# Redesigning a minibinder against a bacterial esterase

The site on this bacterial esterase posed a problem of mixed chemistry: hydrophobic helix faces lay among charged side chains and loops with exposed backbone. A binder had to cover nonpolar surface while leaving polar groups with partners or access to water.

Target sequence: MPKDMNNPVDHINTSQADSLPGVLEFRWTEAGKGLVRGGFEVAPKHFSPHGLLHGAAIVALADSACGFGCLASLPEGARGFATSELKTNFIGTARDGRVSCEARLVHAGRTTQVWDAEIRSEASGRTIALFRCTQMLLYPAASTGGRQTSTEQS

Starting 85-residue minibinder: GRYIPEKWRVIITGARNGKLLLVVDIDGEVFFIYARQESEELRVETPVKVQGKHYKLILDMIVKNNEILEVELRLDELTEEEINN

Backbone model:
């Protein structure tokens, strides 16, 4: 019986342990070109002091999803990204159960990517937030001034 | 056997406290690879599935100040024992 290959997202889930997505207990189930899925189980740490699911937890989930997706979808020569803009419309909430996120690449340019994410409550089956962000892609300085690049044949 | 990719690249996408997340693109298939760096010389070995077949991905790297100075990539087909363990 072949030993199961590591789930491709196991590396992502491990890498985040000491950072915000890890502290918030996000778990990723898919992460590849143009698509990321993940979520969290609602727990006391996700609530605002006023007893509502904290909007920042939703933003953190969607932003993290779009970030990993962008990294998996970088065009040739790009080495990373910076988020220049994000927006969230909060249109529902969740009190318990799983909150899921599906992030999809909607514009793939050389210098920018635009990502959408839909956040849902699995308990109610309803969308609770719509998210969009713009990623500015980072390239090394001109090749004579670049420090590190992807390795390719010259 | 070995898989010889036509095109590949490795990018360090995150680095904190010797913990690295790499993005490795092999002929258009993308892998996230977590690694811990204890010295400037870094060797990563992890199973991957490329075009339906199982390989051991081997990266031999020199990484300084979160920059890849050198990298060699090899994909060795996994044996039945390696797949089953």
């Amino acid at each position: 019986m072949p030993k199961d290959m590591n789930n491709p997202v196991d590396h992502i889930n491990t890498s985040q342990a000491d950072s915000l997505p890890g502290v918030l207990e996000f778990r990723w189930t898919e992460a590849g070109k143009g698509l990321v899925r993940g979520g969290f189980e609602v727990a006391p740490k996700h609530f605002s002091p006023h007893g509502l699911l904290h909007g920042a937890a939703i933003v953190a989930l969607a932003d993290s999803a779009c970030g990993f997706g962008c990294l998996a979808s970088l065009p040739e020569g790009a080495r990373g990204f910076a988020t220049s803009e994000l927006k969230t419309n909060f249109i529902g909430t969740a009190r318990d159960g799983r909150v899921s996120c599906e992030a999809r690449l909607v514009h793939a340019g050389r210098t920018t990517q635009v990502w959408d994410a839909e956040i849902r409550s699995e308990a109610s089956g309803r969308t609770i937030a719509l998210f969009r962000c713009t990623q500015m892609l980072l390239y090394p300085a001109a090749s004579t001034g670049g420090r590190q690049t992807s390795t390719e044949q010259s | 056997g070995r898989y010889i990719p036509e095109k590949w690249r490795v990018i360090i996408t995150g680095a904190r406290n010797g913990k690295l997340l790499l993005v490795v693109d092999i002929d258009g298939e993308v892998f996230f690879i977590y690694a811990r760096q204890e010295s400037e010389e870094l060797r990563v070995e992890t199973p991957v599935k490329v075009q339906g077949k199982h390989y051991k991905l081997i990266l031999d790297m020199i990484v300084k100040n979160n920059e890849i100075l050198e990298v060699e990539l090899r994909l060795d087909e996994l044996t039945e024992e390696e797949i089953n363990n």

All structures and outcomes here were computed, with each effect judged at the predicted interface rather than measured. Every round altered the baseline, the best design so far, and its changes were carried forward only if they improved on it.

## Round 1: E6D and F32L

E6D with F32L was expected to weaken the complex greatly. On binder strand 3, Leu32 still met target Ile12, Phe68, Leu71 and Ala72, but the binder shifted, and its Leu21 left target Ser15. Binder loop position 6 stayed peripheral, so losing the broad aromatic ring was the likelier cause.

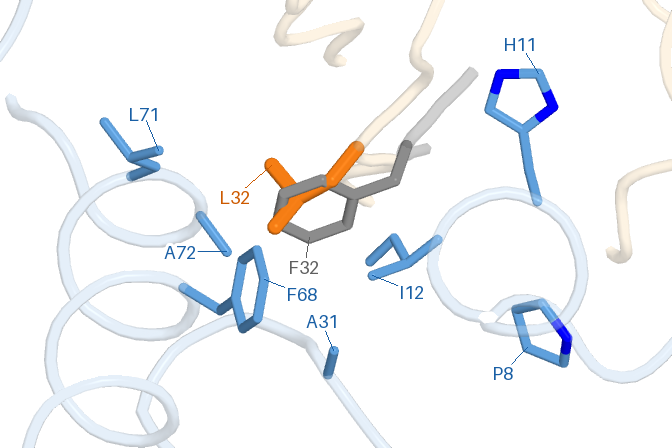
F32L, with the old side chain gray, the new one orange and target residues, including Ile12, Phe68 and Leu71, blue. Here and below, any dashes link polar atoms that lie close in one sampled model; the description keeps to bonds found in a majority of the models.

## Round 2: H54F and I68V

H54F with I68V was a probable wash. On binder strand 5, Phe54 kept histidine's contact with target Met5 and added Met1, while the binder's Val68 only grazed the target. The extra nonpolar contact apparently offered little.

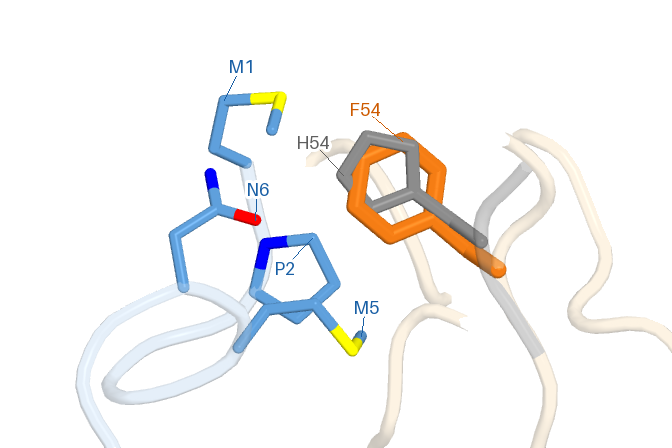
H54F beside target Met1 and Met5.

## Round 3: Y34F and T46N

Together, Y34F and T46N decreased predicted affinity. Lacking the hydroxyl, Phe34 on binder strand 3 kept its backbone hydrogen bond to target His11 but lost contact with Thr14. A new bond from binder Asn46 to that histidine apparently did not compensate.

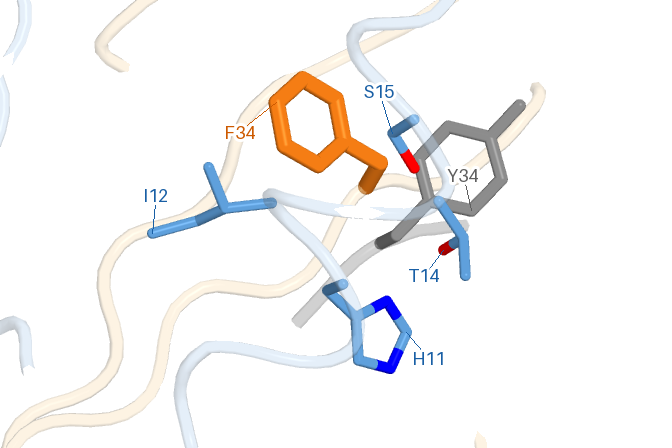
Y34F with target His11, Thr14 and Ser15.

## Round 4: V30D and N84F

With V30D and N84F, the modelled interaction suffered severely, and the binder could not be placed reliably. Val30 on binder strand 3 had rested against target Lys33 and Ala72, whereas the binder's helical Asn84 was marginal. The cost of burying a carboxylate at position 30 was a plausible explanation.

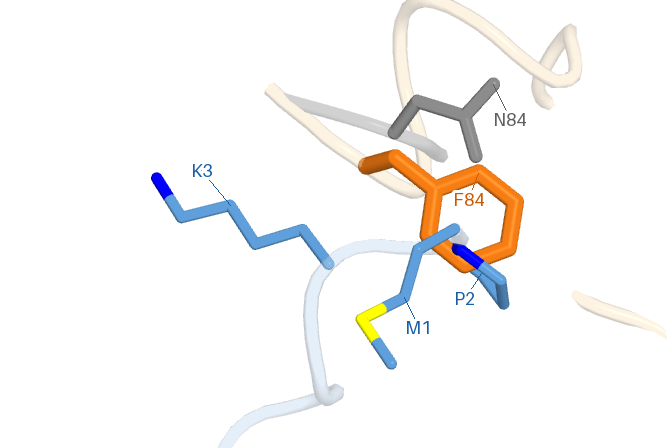
N84F, overlaid on the baseline pose, near target Met1, Pro2 and Lys3.

## Round 5: I33A and E67Q

I33A with E67Q was predicted to make binding less potent. Binder Gln67 gained packing against target Arg147, but binder Asp25 lost its salt bridge to target Lys33. Position 33 scarcely met the target, so alanine may instead have loosened the binder's own sheet.

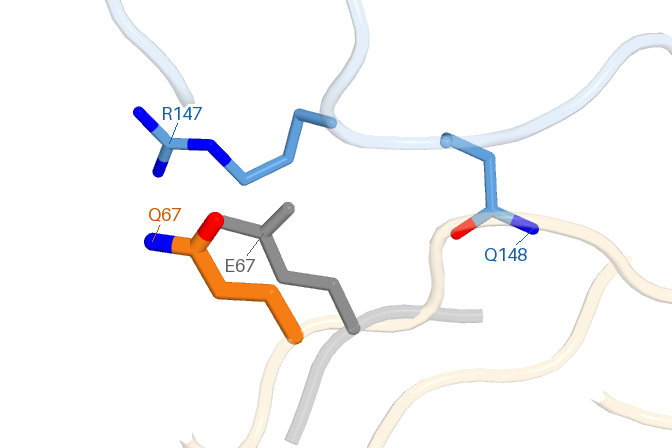
E67Q beside target Arg147 and Gln148.

## Round 6: F32Y and L78R

F32Y with L78R was expected to weaken the complex sharply. Binder Tyr32 hydrogen-bonded to the backbone of target Phe68 but gave up Leu71 and Ala72 as the binder moved. Although Arg78 in a binder loop also gained a bond, to target Asn6, the polar gains seemed a poor exchange for hydrophobic packing.

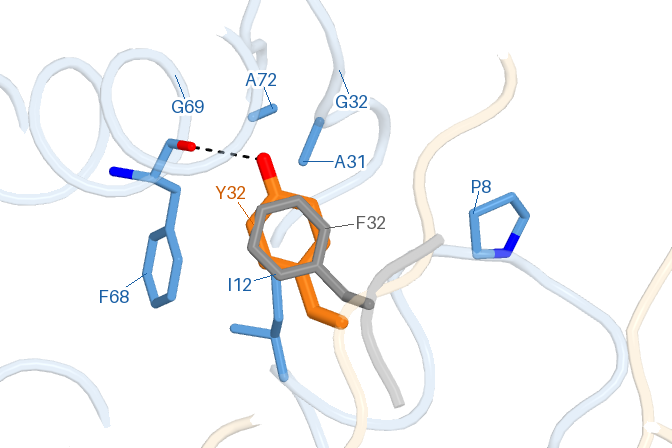
F32Y among target Ile12, Ala31, Phe68 and Ala72.

## Round 7: I11V and T13G

I11V with T13G was a probable improvement and became the baseline. On binder strand 1, Val11 preserved packing against target Arg79, while Gly13 largely withdrew from target Leu71. Elsewhere, binder Glu70 gained a salt bridge to target Arg147. Smaller side chains may have let the sheet settle, though neither change was tested alone.

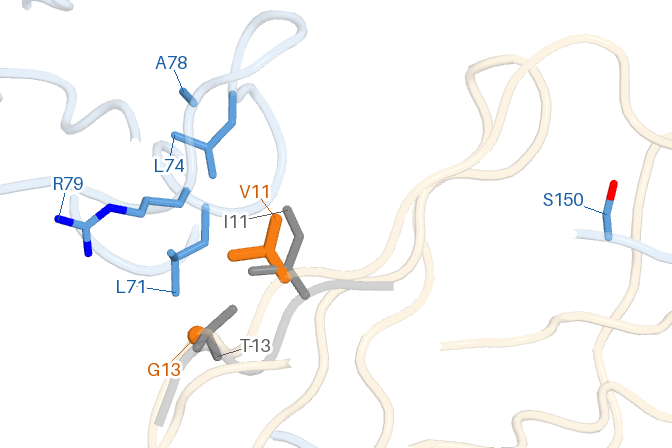
I11V and T13G near target Leu71 and Arg79.

## Round 8: V23I and I83V

V23I and I83V left predicted affinity about the same. Ile23 on binder strand 2 met target Leu71 as valine had, and binder position 83 remained marginal. The binder shifted and its Glu70 lost target Arg147, so the contacts did not fully explain the tolerance.

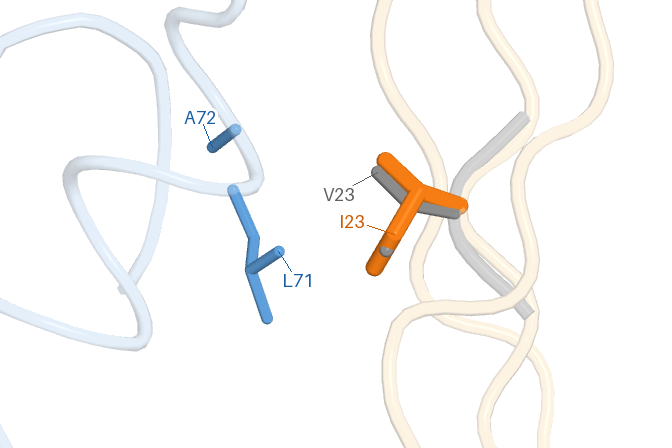
V23I beside target Leu71 and Ala72.

## Round 9: R9L and R16H

With R9L and R16H, both on binder strand 1, the computed interaction suffered. Arg9 had hydrogen-bonded to the backbone of target Leu74, Pro75 and Ala78; leucine's side chain could not, and found no lasting contact. His16 also gave up arginine's salt bridge to target Asp18.

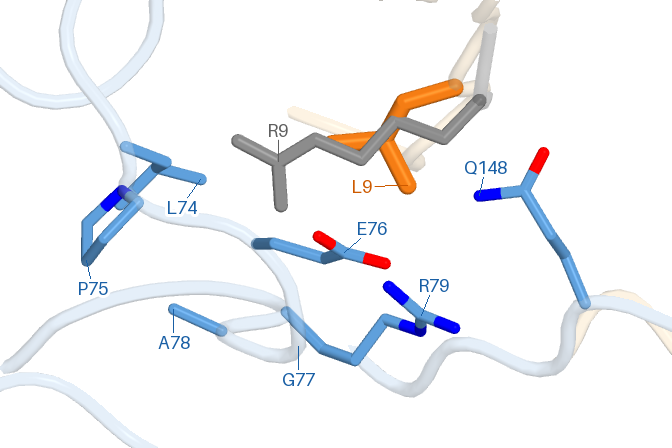
R9L beside target Leu74, Pro75 and Ala78.

## Round 10: L21Y and E70V

L21Y with E70V was predicted to reduce binding potency. Leu21 on binder strand 2 had fitted against target Ser15 and Phe68, but tyrosine, perhaps too bulky, left that patch as the binder shifted. Binder Val70 could not maintain the salt bridge to target Arg147, so either loss might have mattered.

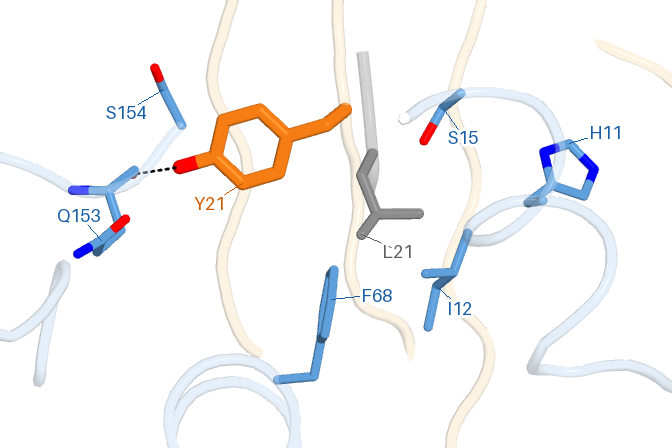
L21Y with target Ser15, Phe68 and Gln153.

## Round 11: I4R and R16N

I4R with R16N was expected to leave the complex about as strong. Binder loop position 4 lost target Glu152, and position 16 lost its salt bridge to target Asp18. That bridge thus looked dispensable, pointing to R9L as the likelier liability in round 9.

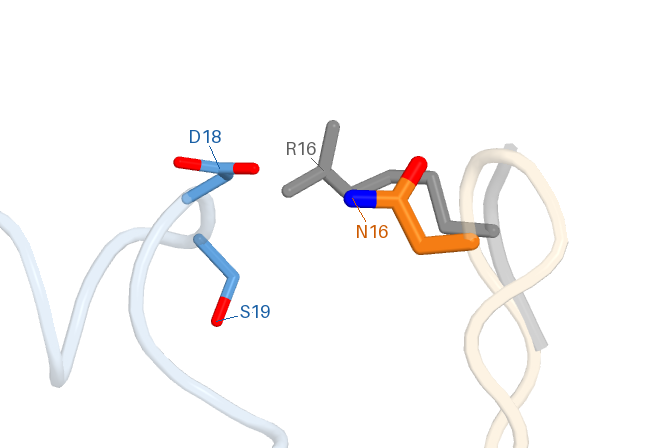
R16N near target Asp18 and Ser19.

## Round 12: P47N and R74K

P47N with R74K was a probable gain, and both entered the baseline. On binder strand 4, Pro47 had only brushed target Asn6. Asn47 hydrogen-bonded to the backbone of target Lys3, lay against Met5 and paired backbone to backbone with Asn6. Replacing proline frees a backbone NH, which plausibly helped this pairing. Binder Lys74 hardly reached the target.

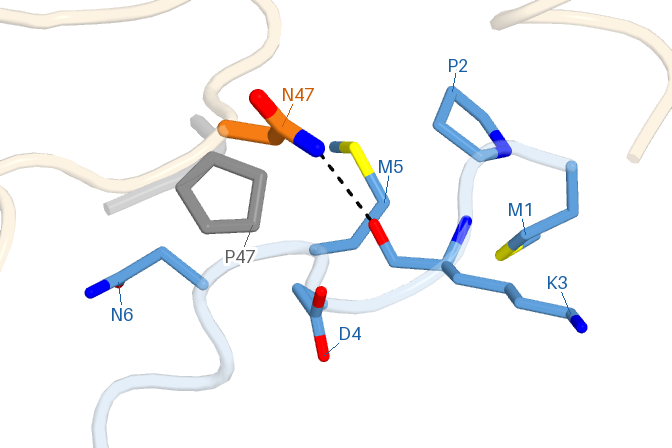
P47N alongside target Lys3, Met5 and Asn6.

## Round 13: V30E and L73H

V30E and L73H greatly decreased predicted affinity, leaving no dependable binding arrangement. Binder Leu73, on strand 6, had made backbone bonds to target Thr149 and Thr151, so its replacement may have contributed. Still, a second acid at binder position 30 echoed round 4, suggesting that the contact with target Lys33 and Ala72 needed nonpolar character despite lysine's charge.

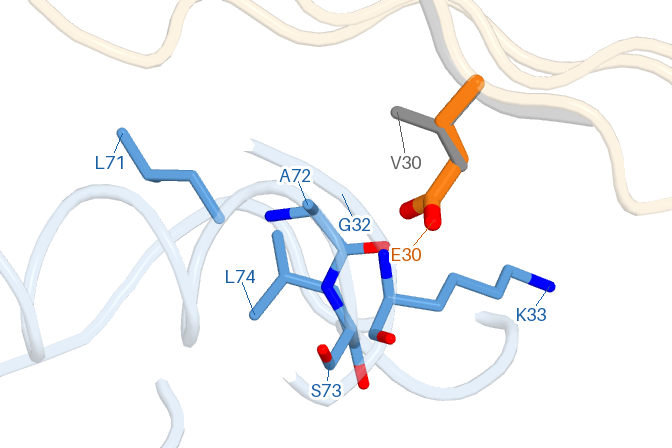
V30E, overlaid on the baseline pose, near target Lys33 and Ala72.

## Round 14: R9W and T46N

With R9W and T46N, the modelled interaction benefited, and both were kept. Binder Trp9 gave up arginine's hydrogen bonds but still covered target Leu74, perhaps because its broad ring reached where leucine had not. Asn46, on binder strand 4, bonded to target Asn6, rather than His11 as in round 3, so its value may have depended on context.

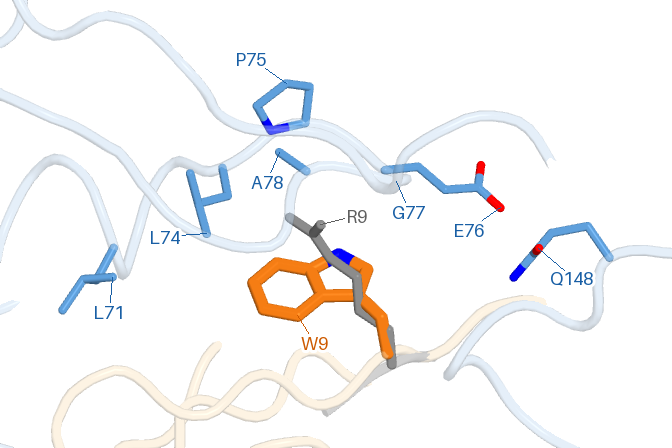
R9W beside target Leu74, Pro75 and Ala78.

## Round 15: Y34S and N47P

Y34S with N47P was predicted to make binding far less potent. The binder's small Ser34 held target His11 but lost Thr14 and Ser15, while restoring proline removed the backbone pairing with target Asn6. The binder shifted, consistent with two anchors loosening at once.

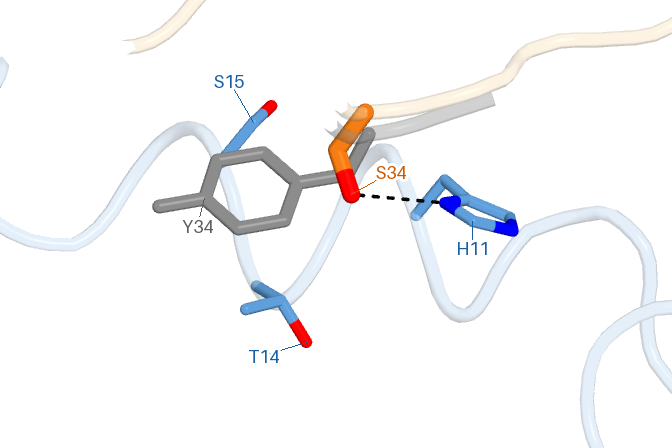
Y34S with target His11, Thr14 and Ser15.

## Round 16: K19P and H54D

K19P with H54D was expected to weaken the complex drastically, and no trustworthy placement emerged. Binder Lys19 had paired with target Asp18, and binder His54 had covered target Pro2 and Met5. Proline may have disrupted strand 2, while aspartate probably suited that nonpolar patch less than histidine or phenylalanine.

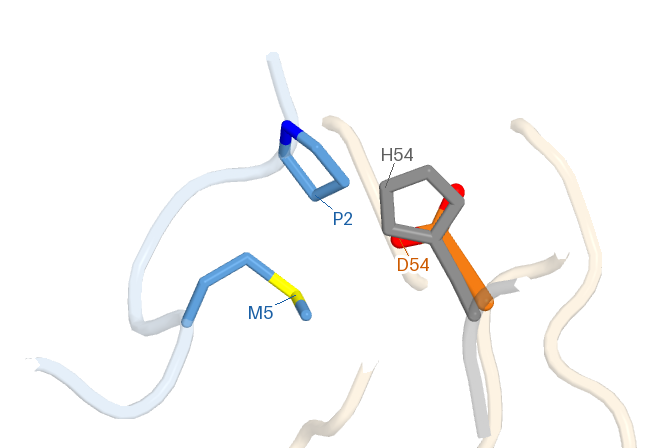
H54D, overlaid on the baseline pose, near target Pro2 and Met5.

## Round 17: W9I and V23F

W9I and V23F lowered predicted affinity steeply. Binder Ile9 lost target Leu74, much as leucine had. Binder Phe23 touched target Ala72 as well as Leu71, but may have crowded a space that accepted valine or isoleucine.

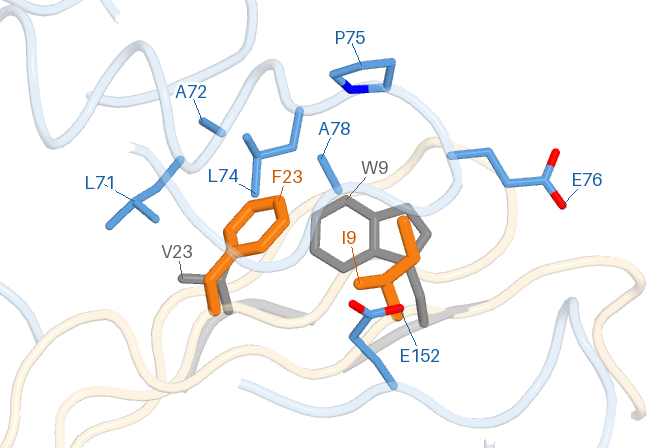
W9I and V23F near target Leu71, Ala72 and Leu74.

## The design with R9W, I11V, T13G, T46N, P47N and R74K

The round 14 design was the best overall, with a confidently modelled interface and far better predicted binding than the start.

Final sequence: GRYIPEKWWVVIGGARNGKLLLVVDIDGEVFFIYARQESEELRVENNVKVQGKHYKLILDMIVKNNEILEVELKLDELTEEEINN

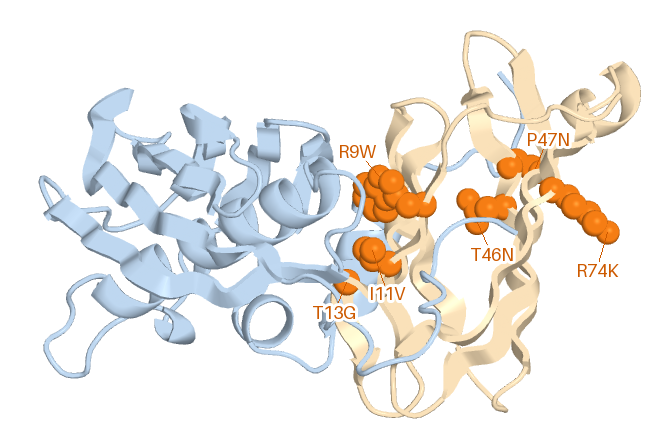
The final complex, with the target pale blue, the binder pale orange and side chains that differ from the start as orange spheres.

## What this target wants

The predictions favored a nonpolar core on binder strand 3: Val30 against target Lys33 and Ala72, Phe32 among target Ile12, Phe68 and Leu71, and Tyr34 along target His11, Thr14 and Ser15. Modest aliphatic side chains at binder positions 21 and 23 bordered it.

Around that core, they favored the binder's Trp9 against target Leu74, small residues at binder positions 11 and 13, and asparagines at 46 and 47 with a ring at 54 to hold the target's N-terminal segment.

They disfavored acids at binder positions 30 and 54, proline at 19 and 47, leucine or isoleucine at 9, aromatic bulk at 21 and 23, and every tested replacement of Phe32 or Tyr34. Because the changes came in pairs, each single-position preference remained an inference.